# Recognition of YhcF by a three-helix minibinder

A proline sits at the start of a helix in YhcF, a GntR-family DNA-binding transcriptional regulator from Actinomycetes. Its ring and the nearby alanines form a nonpolar patch, bordered by asparagines and threonines that offer hydrogen bonds.

The target sequence: MFDDRSPIYRQIAEHIKADVLSEALKGDEQVMSTNQYAAFYRINPATAAKAFQQLVDEGVLYKKRGIGMFVSPDARDALRAGRREGFFTDVVDPMVNEAKAIGISLDDVIERIKGEM

The starting binder, 67 residues long: MERAFRRALRRYDRLNDEFWRRYGDLPDAAYVEIADGADTPAGRLDRRQQAAYRRLNRELRRYLASQ

In silico complex, binder last:
């Protein structure tokens, strides 16, 4: 189910990227067509088409004319590299700032992290 | 709150069914133009459906919070 905090097409694109990162979608695997995806999630095909076009523009998907769309073979490595490069600024720093803002001690955060390792 | 959620769901379903009925057989390039805000009947219907979806999500959250 999609939330209302960001455009639906962006949420679709992020779901597919997550599937590529986790290898639920593998390189050169064919993905659902625009209309299949839209019908499955009960959204209109314009929303799905915009999401898939964004993924093509980003190099995560590629088109085979007349056949469909496929996961780019280098997509996972490229997504991983980009996520690693931004990890501290995009994930860690905001988490630390939120913890400070709501009064969670950094010691408690560290202990939680150690428990997951 | 259930009544408001059910009305929002029915409106979303009607608009989604109308979009599929009228515009369900277009090439992807046309759909991208629609999603990019084309000032056409299809673009206007798409925007109405997006607004109905946002209303549906608000009503769903309100309903779940009341359980």
């Amino acid at each position: 189910m999609f939330d209302d905090r960001s455009p639906i097409y962006r949420q679709i694109a992020e779901h597919i990227k997550a599937d590529v990162l986790s290898e639920a979608l593998k390189g050169d695997e064919q993905v659902m067509s625009t209309n299949q995806y839209a019908a499955f999630y009960r959204i209109n095909p314009a929303t799905a088409a915009k999401a898939f076009q964004q993924l093509v523009d980003e190099g995560v998907l590629y088109k085979k004319r007349g056949i469909g769309m496929f996961v780019s073979p280098d997509a996972r490595d490229a997504l991983r590299a980009g996520r690693r490069e931004g990890f501290f600024t995009d994930v860690v720093d905001p988490m630390v700032n939120e913890a400070k803002a709501i009064g969670i001690s950094l010691d408690d955060v560290i202990e939680r992290i150690k428990g997951e390792m | 709150m259930e009544r408001a959620f059910r009305r929002a769901l029915r409106r979303y379903d009607r608009l989604n069914d109308e979009f599929w009925r009228r515009y369900g057989d277009l090439p992807d390039a046309a759909y991208v133009e629609i999603a990019d805000g084309a000032d056409t009947p299809a673009g206007r219907l798409d925007r109405r459906q997006q607004a109905a979806y946002r209303r549906l999500n608000r009503e769903l959250r309100r309903y779940l919070a009341s359980q």

All structures and effects on binding described here were computed, and none was measured in a laboratory. In each round, a script made one or two swaps in the best design so far, and the variant was compared with that design.

## The proline patch and its borders

Round 1 tried W20S, which was predicted to destabilize the complex severely. In the starting model, W20 on binder helix 1 lay across target N35, A38, A39 and P45 and hydrogen-bonded to the backbone of target I43. With serine there, the binder could not be placed reliably, probably because so small a side chain left the patch uncovered.

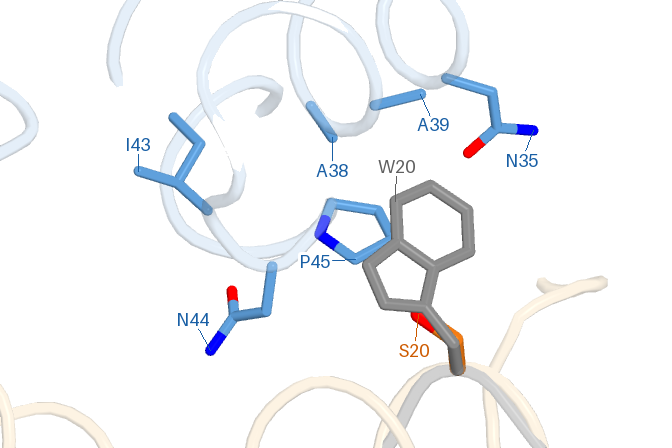
W20S is shown near target N35, A38, A39 and P45, with the old side chain gray, the new one orange and target residues blue. Each close-up shows one of several predicted models, with close polar atoms joined by dashes; the description keeps to bonds found in a majority of the models.

Round 2, W20F+Y53F, also brought a large predicted destabilization. The swaps removed the ring NH of binder W20 and the hydroxyl of binder Y53, on helix 3, which had bonded to the backbones of target I43 and F2 respectively. No dependable structure emerged, and this round could not separate the two effects.

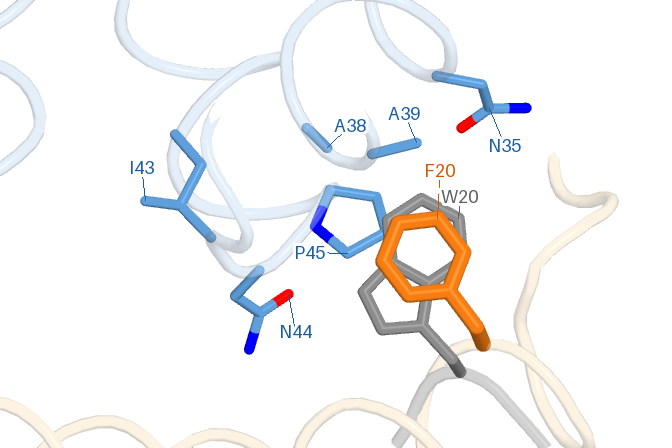
W20F is shown among target N35, A38, A39, I43 and P45.

In round 3, D13E+D28P was predicted to destabilize the complex greatly. Binder D28, on helix 2, had rested against target T34 and hydrogen-bonded to it, whereas proline only grazed target A49. Binder position 13 went from no lasting contact to brushing target R42. Losing the threonine bond was a plausible cause, though neither swap was tested alone.

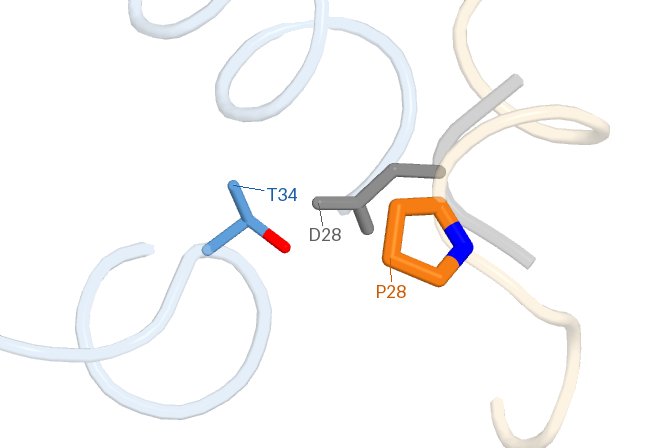
D28P is shown beside target T34.

Round 4 combined G24Q+Q49S, and the modelled complex was much less stable. Binder G24, in a loop, had bonded through its backbone to target N35, while binder Q49 on helix 3 had bonded to target N44. The variant's placement was uncertain. Glycine permits backbone angles that other residues resist, so loop strain may have contributed.

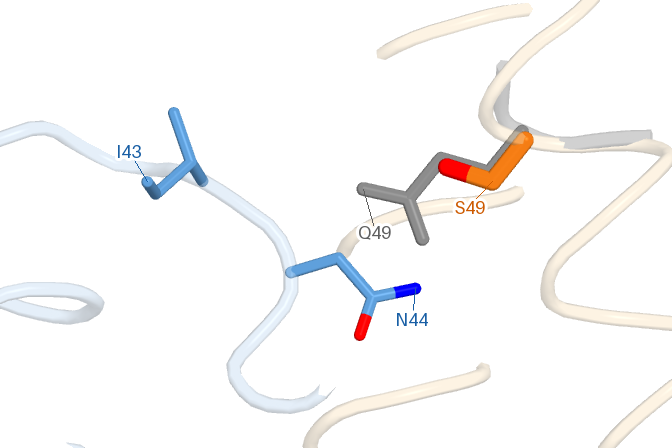
Q49S is shown with target I43 and N44.

Round 5 tested W20F alone, which was enough for a large predicted destabilization. No trustworthy arrangement replaced the tryptophan's contacts around target P45. An aromatic ring was apparently insufficient here, since phenylalanine covers less surface than tryptophan and its ring cannot donate a hydrogen bond.

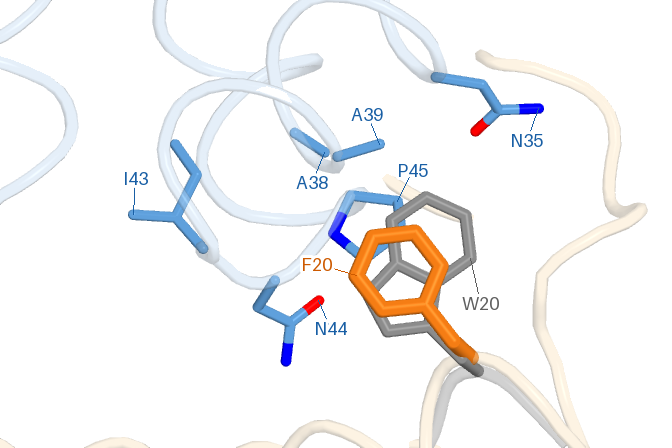
W20F is shown against target N35, A38, A39, I43 and P45.

## The central helix and the amino-terminal segment

In round 6, V32M+L60V was predicted to destabilize the complex sharply. Binder V32 had nestled against target A49 and Q53, and binder L60 against target M1. A longer side chain at the first site or a shorter one at the second might have spoiled the fit, but the model was too uncertain to tell.

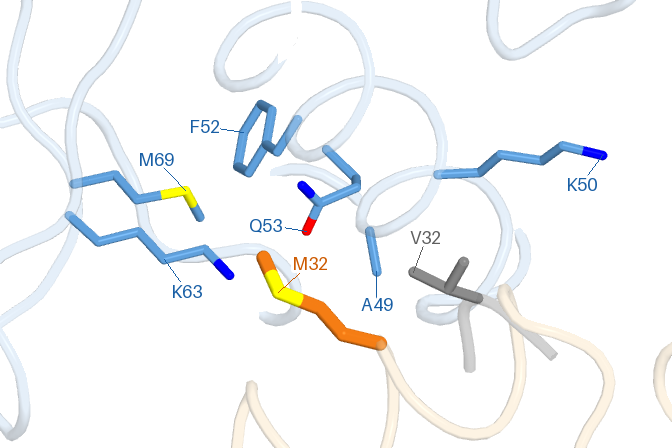
V32M is shown near target A49, K50, Q53 and M69.

Round 7 introduced Y31K+Y53F, which was predicted to stabilize the complex and replaced the starting binder as the best design so far. Binder K31 kept the tyrosine's contacts with target P45 and A46, left target A49 and added a hydrogen bond to target N35. Lysine can suit such a border, with a hydrocarbon stem for packing and an amino tip for bonding. Binder F53 gave up the backbone bond to target F2 but stayed against F2 and I8 and reached I43, all nonpolar target residues.

Elsewhere, binder F19 and D28 gained contact with target A46 and A49 respectively. Binder N16 and W20 lost their bonds to the target backbone, and binder V32 parted from target Q53. Neither swap could be credited alone.

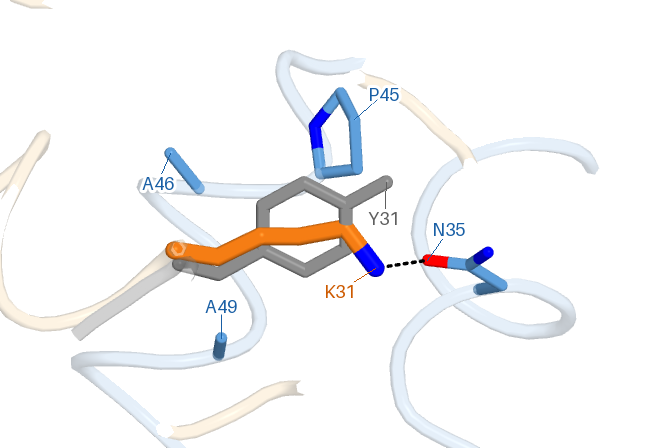
Y31K is shown with target N35, P45, A46 and A49.

Round 8, D36A+F53Y, was predicted to destabilize the complex. Binder Y53 recovered its bond to the backbone of target F2 but lost contact with target I43. Alanine at binder position 36 removed a salt bridge to target K50, although the backbone of binder A35 picked up a bond to that lysine. The new hydrogen bonds seemingly did not repay what was lost.

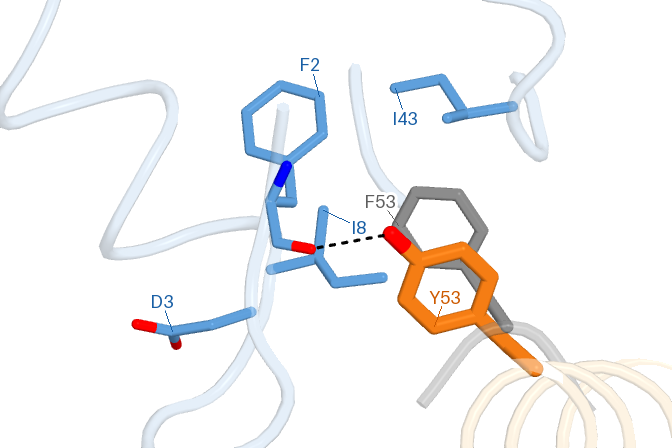
F53Y is shown beside target F2, D3, I8 and I43.

Round 9 made the single swap N57L, which was predicted to stabilize the complex and was carried forward. By then binder N57 touched only target F2. Leucine spread along target F2, D3 and D4, and binder W20 regained its bond to the backbone of target I43. The benefit probably came from broader packing, since even an acidic loop offers carbon atoms for a leucine to lean on.

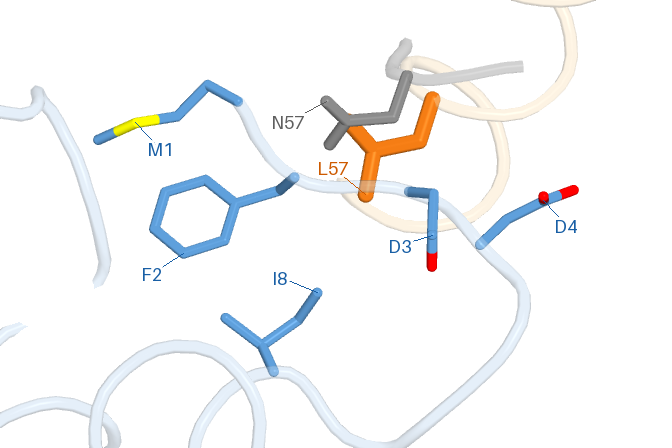
N57L is shown along target M1, F2, D3, D4 and I8.

In round 10, W20I+L57N caused a steep fall in predicted stability. Of the tryptophan's partners, binder I20 retained only target P45, and the restored binder N57 scarcely reached target F2. Binder F19 also left target N44. New contacts from binder Y12 to target R42 and from binder R61 to the backbone of target F2 apparently could not offset thinner packing at both sites.

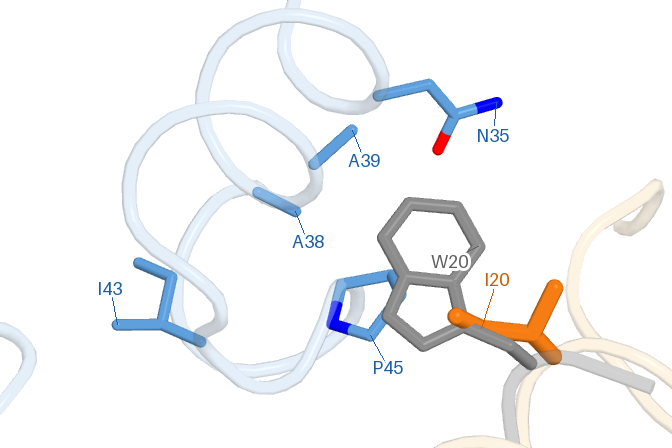
W20I is shown facing target N35, A38, A39, I43 and P45.

## The polar groups around the core

Round 11 brought D46H+Q49T, a pair that was predicted to stabilize the complex and joined the best design so far. Binder D46 had hydrogen-bonded to target N44. Histidine instead lay against target N44 and A46 and bonded to target T47, its ring supplying both a flat face and polar nitrogens. The shorter binder T49 nearly withdrew from target N44, while binder N16 now touched that residue and bonded to it.

Binder W20 again lost its bond to target I43, and binder D28 left target A49. The histidine's wider contact offered a likely explanation for the gain, but that swap was never made alone.

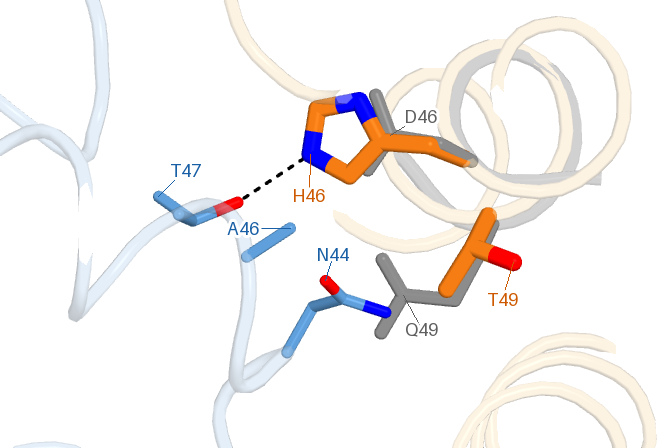
D46H+Q49T is shown around target N44, A46 and T47.

Round 12 tried D28H+R61F, which was predicted to destabilize the complex heavily. Binder D28 had bonded to target T34, and binder R61 had formed a salt bridge with target D4. The variant had no reliable docking. Phenylalanine cannot form that bridge, and histidine lacks aspartate's negative charge, so either swap could have been responsible.

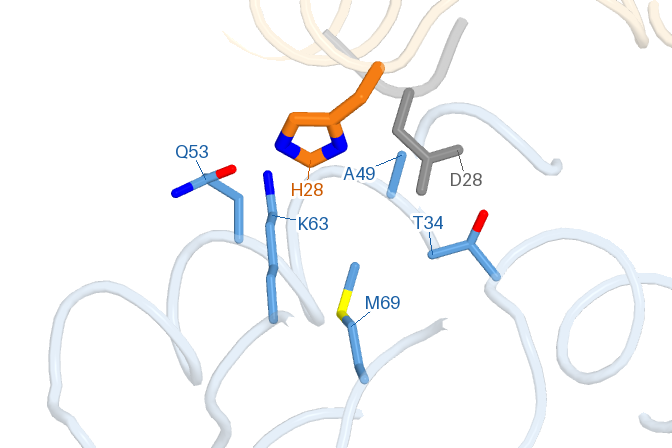
D28H is overlaid on the earlier design's pose near target T34, A49 and M69.

In round 13, D36Q+L57K left the modelled complex far less stable. Glutamine removed the binder charge paired with target K50, and lysine put a charge where binder L57 had lain along target F2, D3 and D4. The nearby target aspartates might seem inviting to a lysine, but no credible structure emerged to support such a pairing.

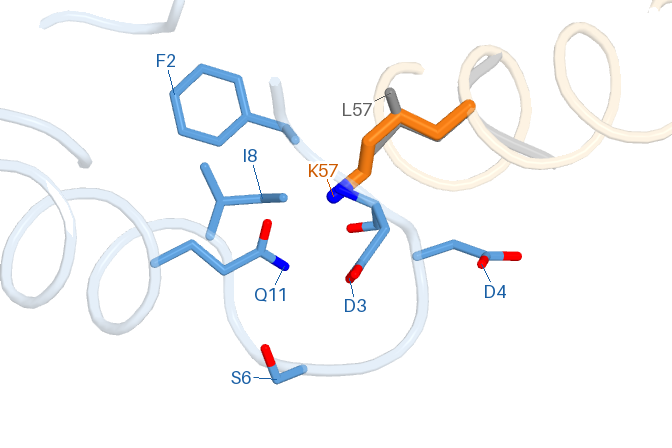
L57K is overlaid on the earlier design's pose beside target F2, D3, D4 and I8.

Round 14, T49N, left predicted stability essentially unchanged, and threonine was retained. Binder N49 touched and hydrogen-bonded to target N44, which threonine had hardly reached, and binder R54 bonded to the backbone of target D4. Meanwhile binder N16 stopped packing against target N44. The gains and the loss may have cancelled, so an extra hydrogen bond need not improve a design.

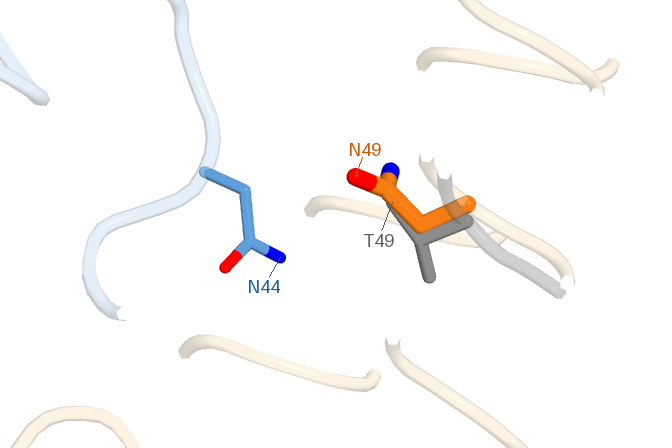
T49N is shown next to target N44.

## The helical face and the adjoining binder loop

Round 15 paired V32Y+H46I and was predicted to destabilize the complex strongly. Tyrosine added bulk where binder V32 met target A49 and Q53, while isoleucine could not reproduce the bond from binder H46 to target T47. With the variant's position unresolved, crowding and lost polarity both remained possible causes.

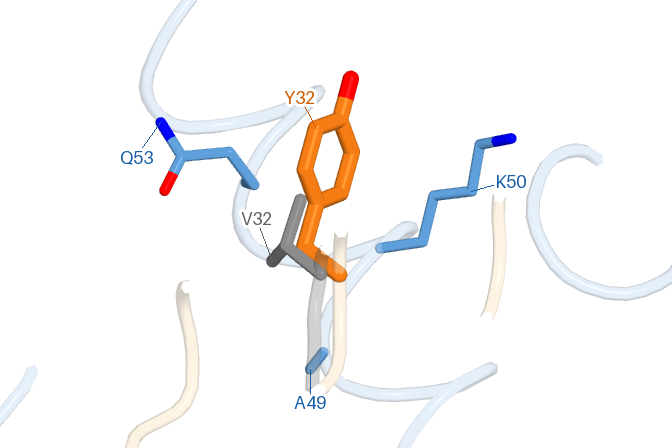
V32Y is shown against target A49, K50 and Q53.

In round 16, D28S+Q50I produced a large predicted destabilization. Binder D28 and Q50 had each touched and bonded to a target threonine, T34 and T47 respectively. Serine may have been too short for the first, and isoleucine had no polar group for the second, though the model was too doubtful to confirm either reading.

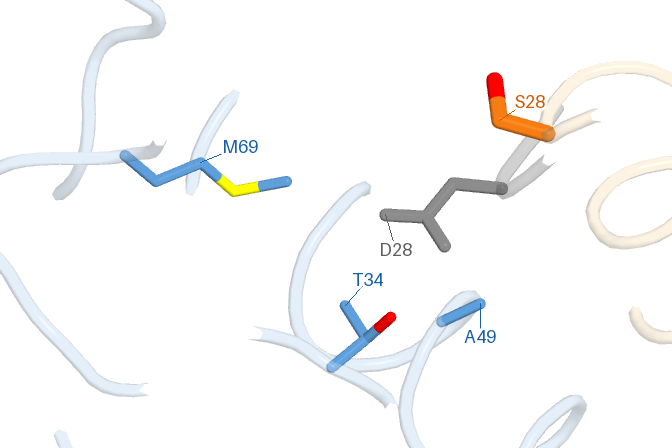
D28S is overlaid on the earlier design's pose with target T34, A49 and M69.

Round 17 tested G24H, which was predicted to destabilize the complex severely. The binder's glycine had bonded to target N35 through its backbone, and the variant could not be positioned with confidence. Histidine has the same backbone groups, so contacts alone did not explain the result. As in round 4, the loop may have needed a conformation that favors glycine.

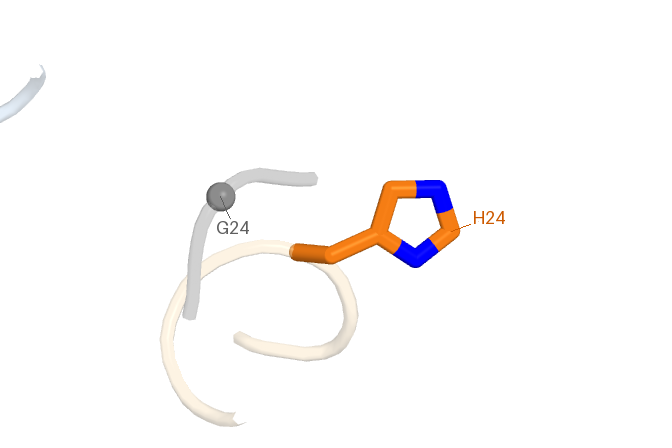
G24H is overlaid on the earlier design's pose, with no target residue near enough to draw.

Round 18, F19M+D36E, was predicted to destabilize the complex. Binder F19 had covered target N44, P45 and A46, whereas methionine reached only N44. Binder E36 touched target K50 without forming the salt bridge, despite keeping the charge. The bond from binder N16 shifted to the backbone of target N44, binder H46 left that residue, and binder W20 bonded to target I43 again. Reduced packing and poorer ion-pair geometry could both have contributed.

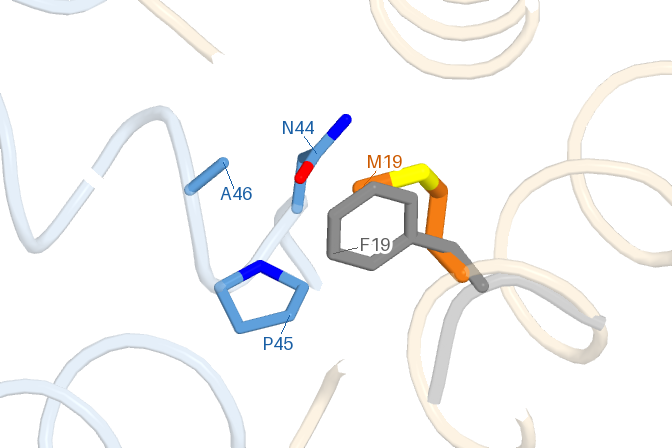
F19M is shown with target N44, P45 and A46.

## The interface as a whole

The best design overall came from round 11 and carried Y31K+D46H+Q49T+Y53F+N57L. Its interface was modelled with confidence, and its complex was predicted to be far more stable than the starting one.

Its sequence: MERAFRRALRRYDRLNDEFWRRYGDLPDAAKVEIADGADTPAGRLHRRTQAAFRRLLRELRRYLASQ

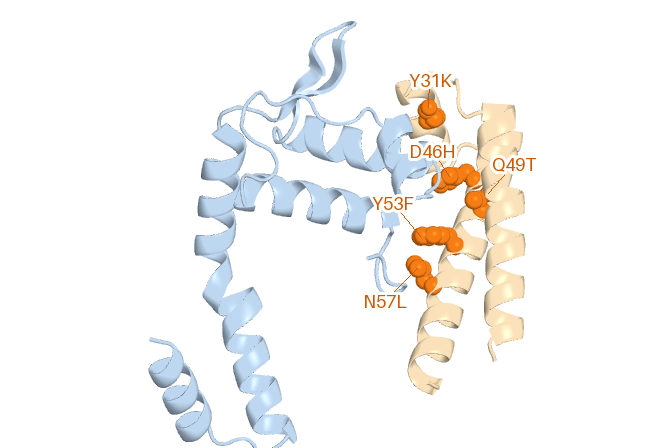
The whole final complex is shown with the target pale blue, the binder pale orange and the side chains that differ from the start as orange spheres.

The predictions favored broad aromatic cover around target P45, supplied by binder W20 and F19, with compact V32, I34 and A35 along the adjoining target helix. Against the target's amino-terminal segment, they favored nonpolar side chains at binder positions 53 and 57, with the clearest evidence for L57.

Around this packing, the favored design offered polar partners: binder K31 for target N35, binder D28 for target T34, binder N16 for target N44, and binder H46 and Q50 for target T47. Binder D36 paired with target K50, and binder R58 and R61 with target D4. These roles were tested only in paired swaps or not at all, so their individual weights remained uncertain. Binder position 49 accepted threonine or asparagine about equally.

The changes most clearly disfavored were shrinking binder W20 and replacing binder G24. More tentatively, the predictions argued against disturbing the salt bridges, removing the partners of the target's threonines or enlarging binder V32.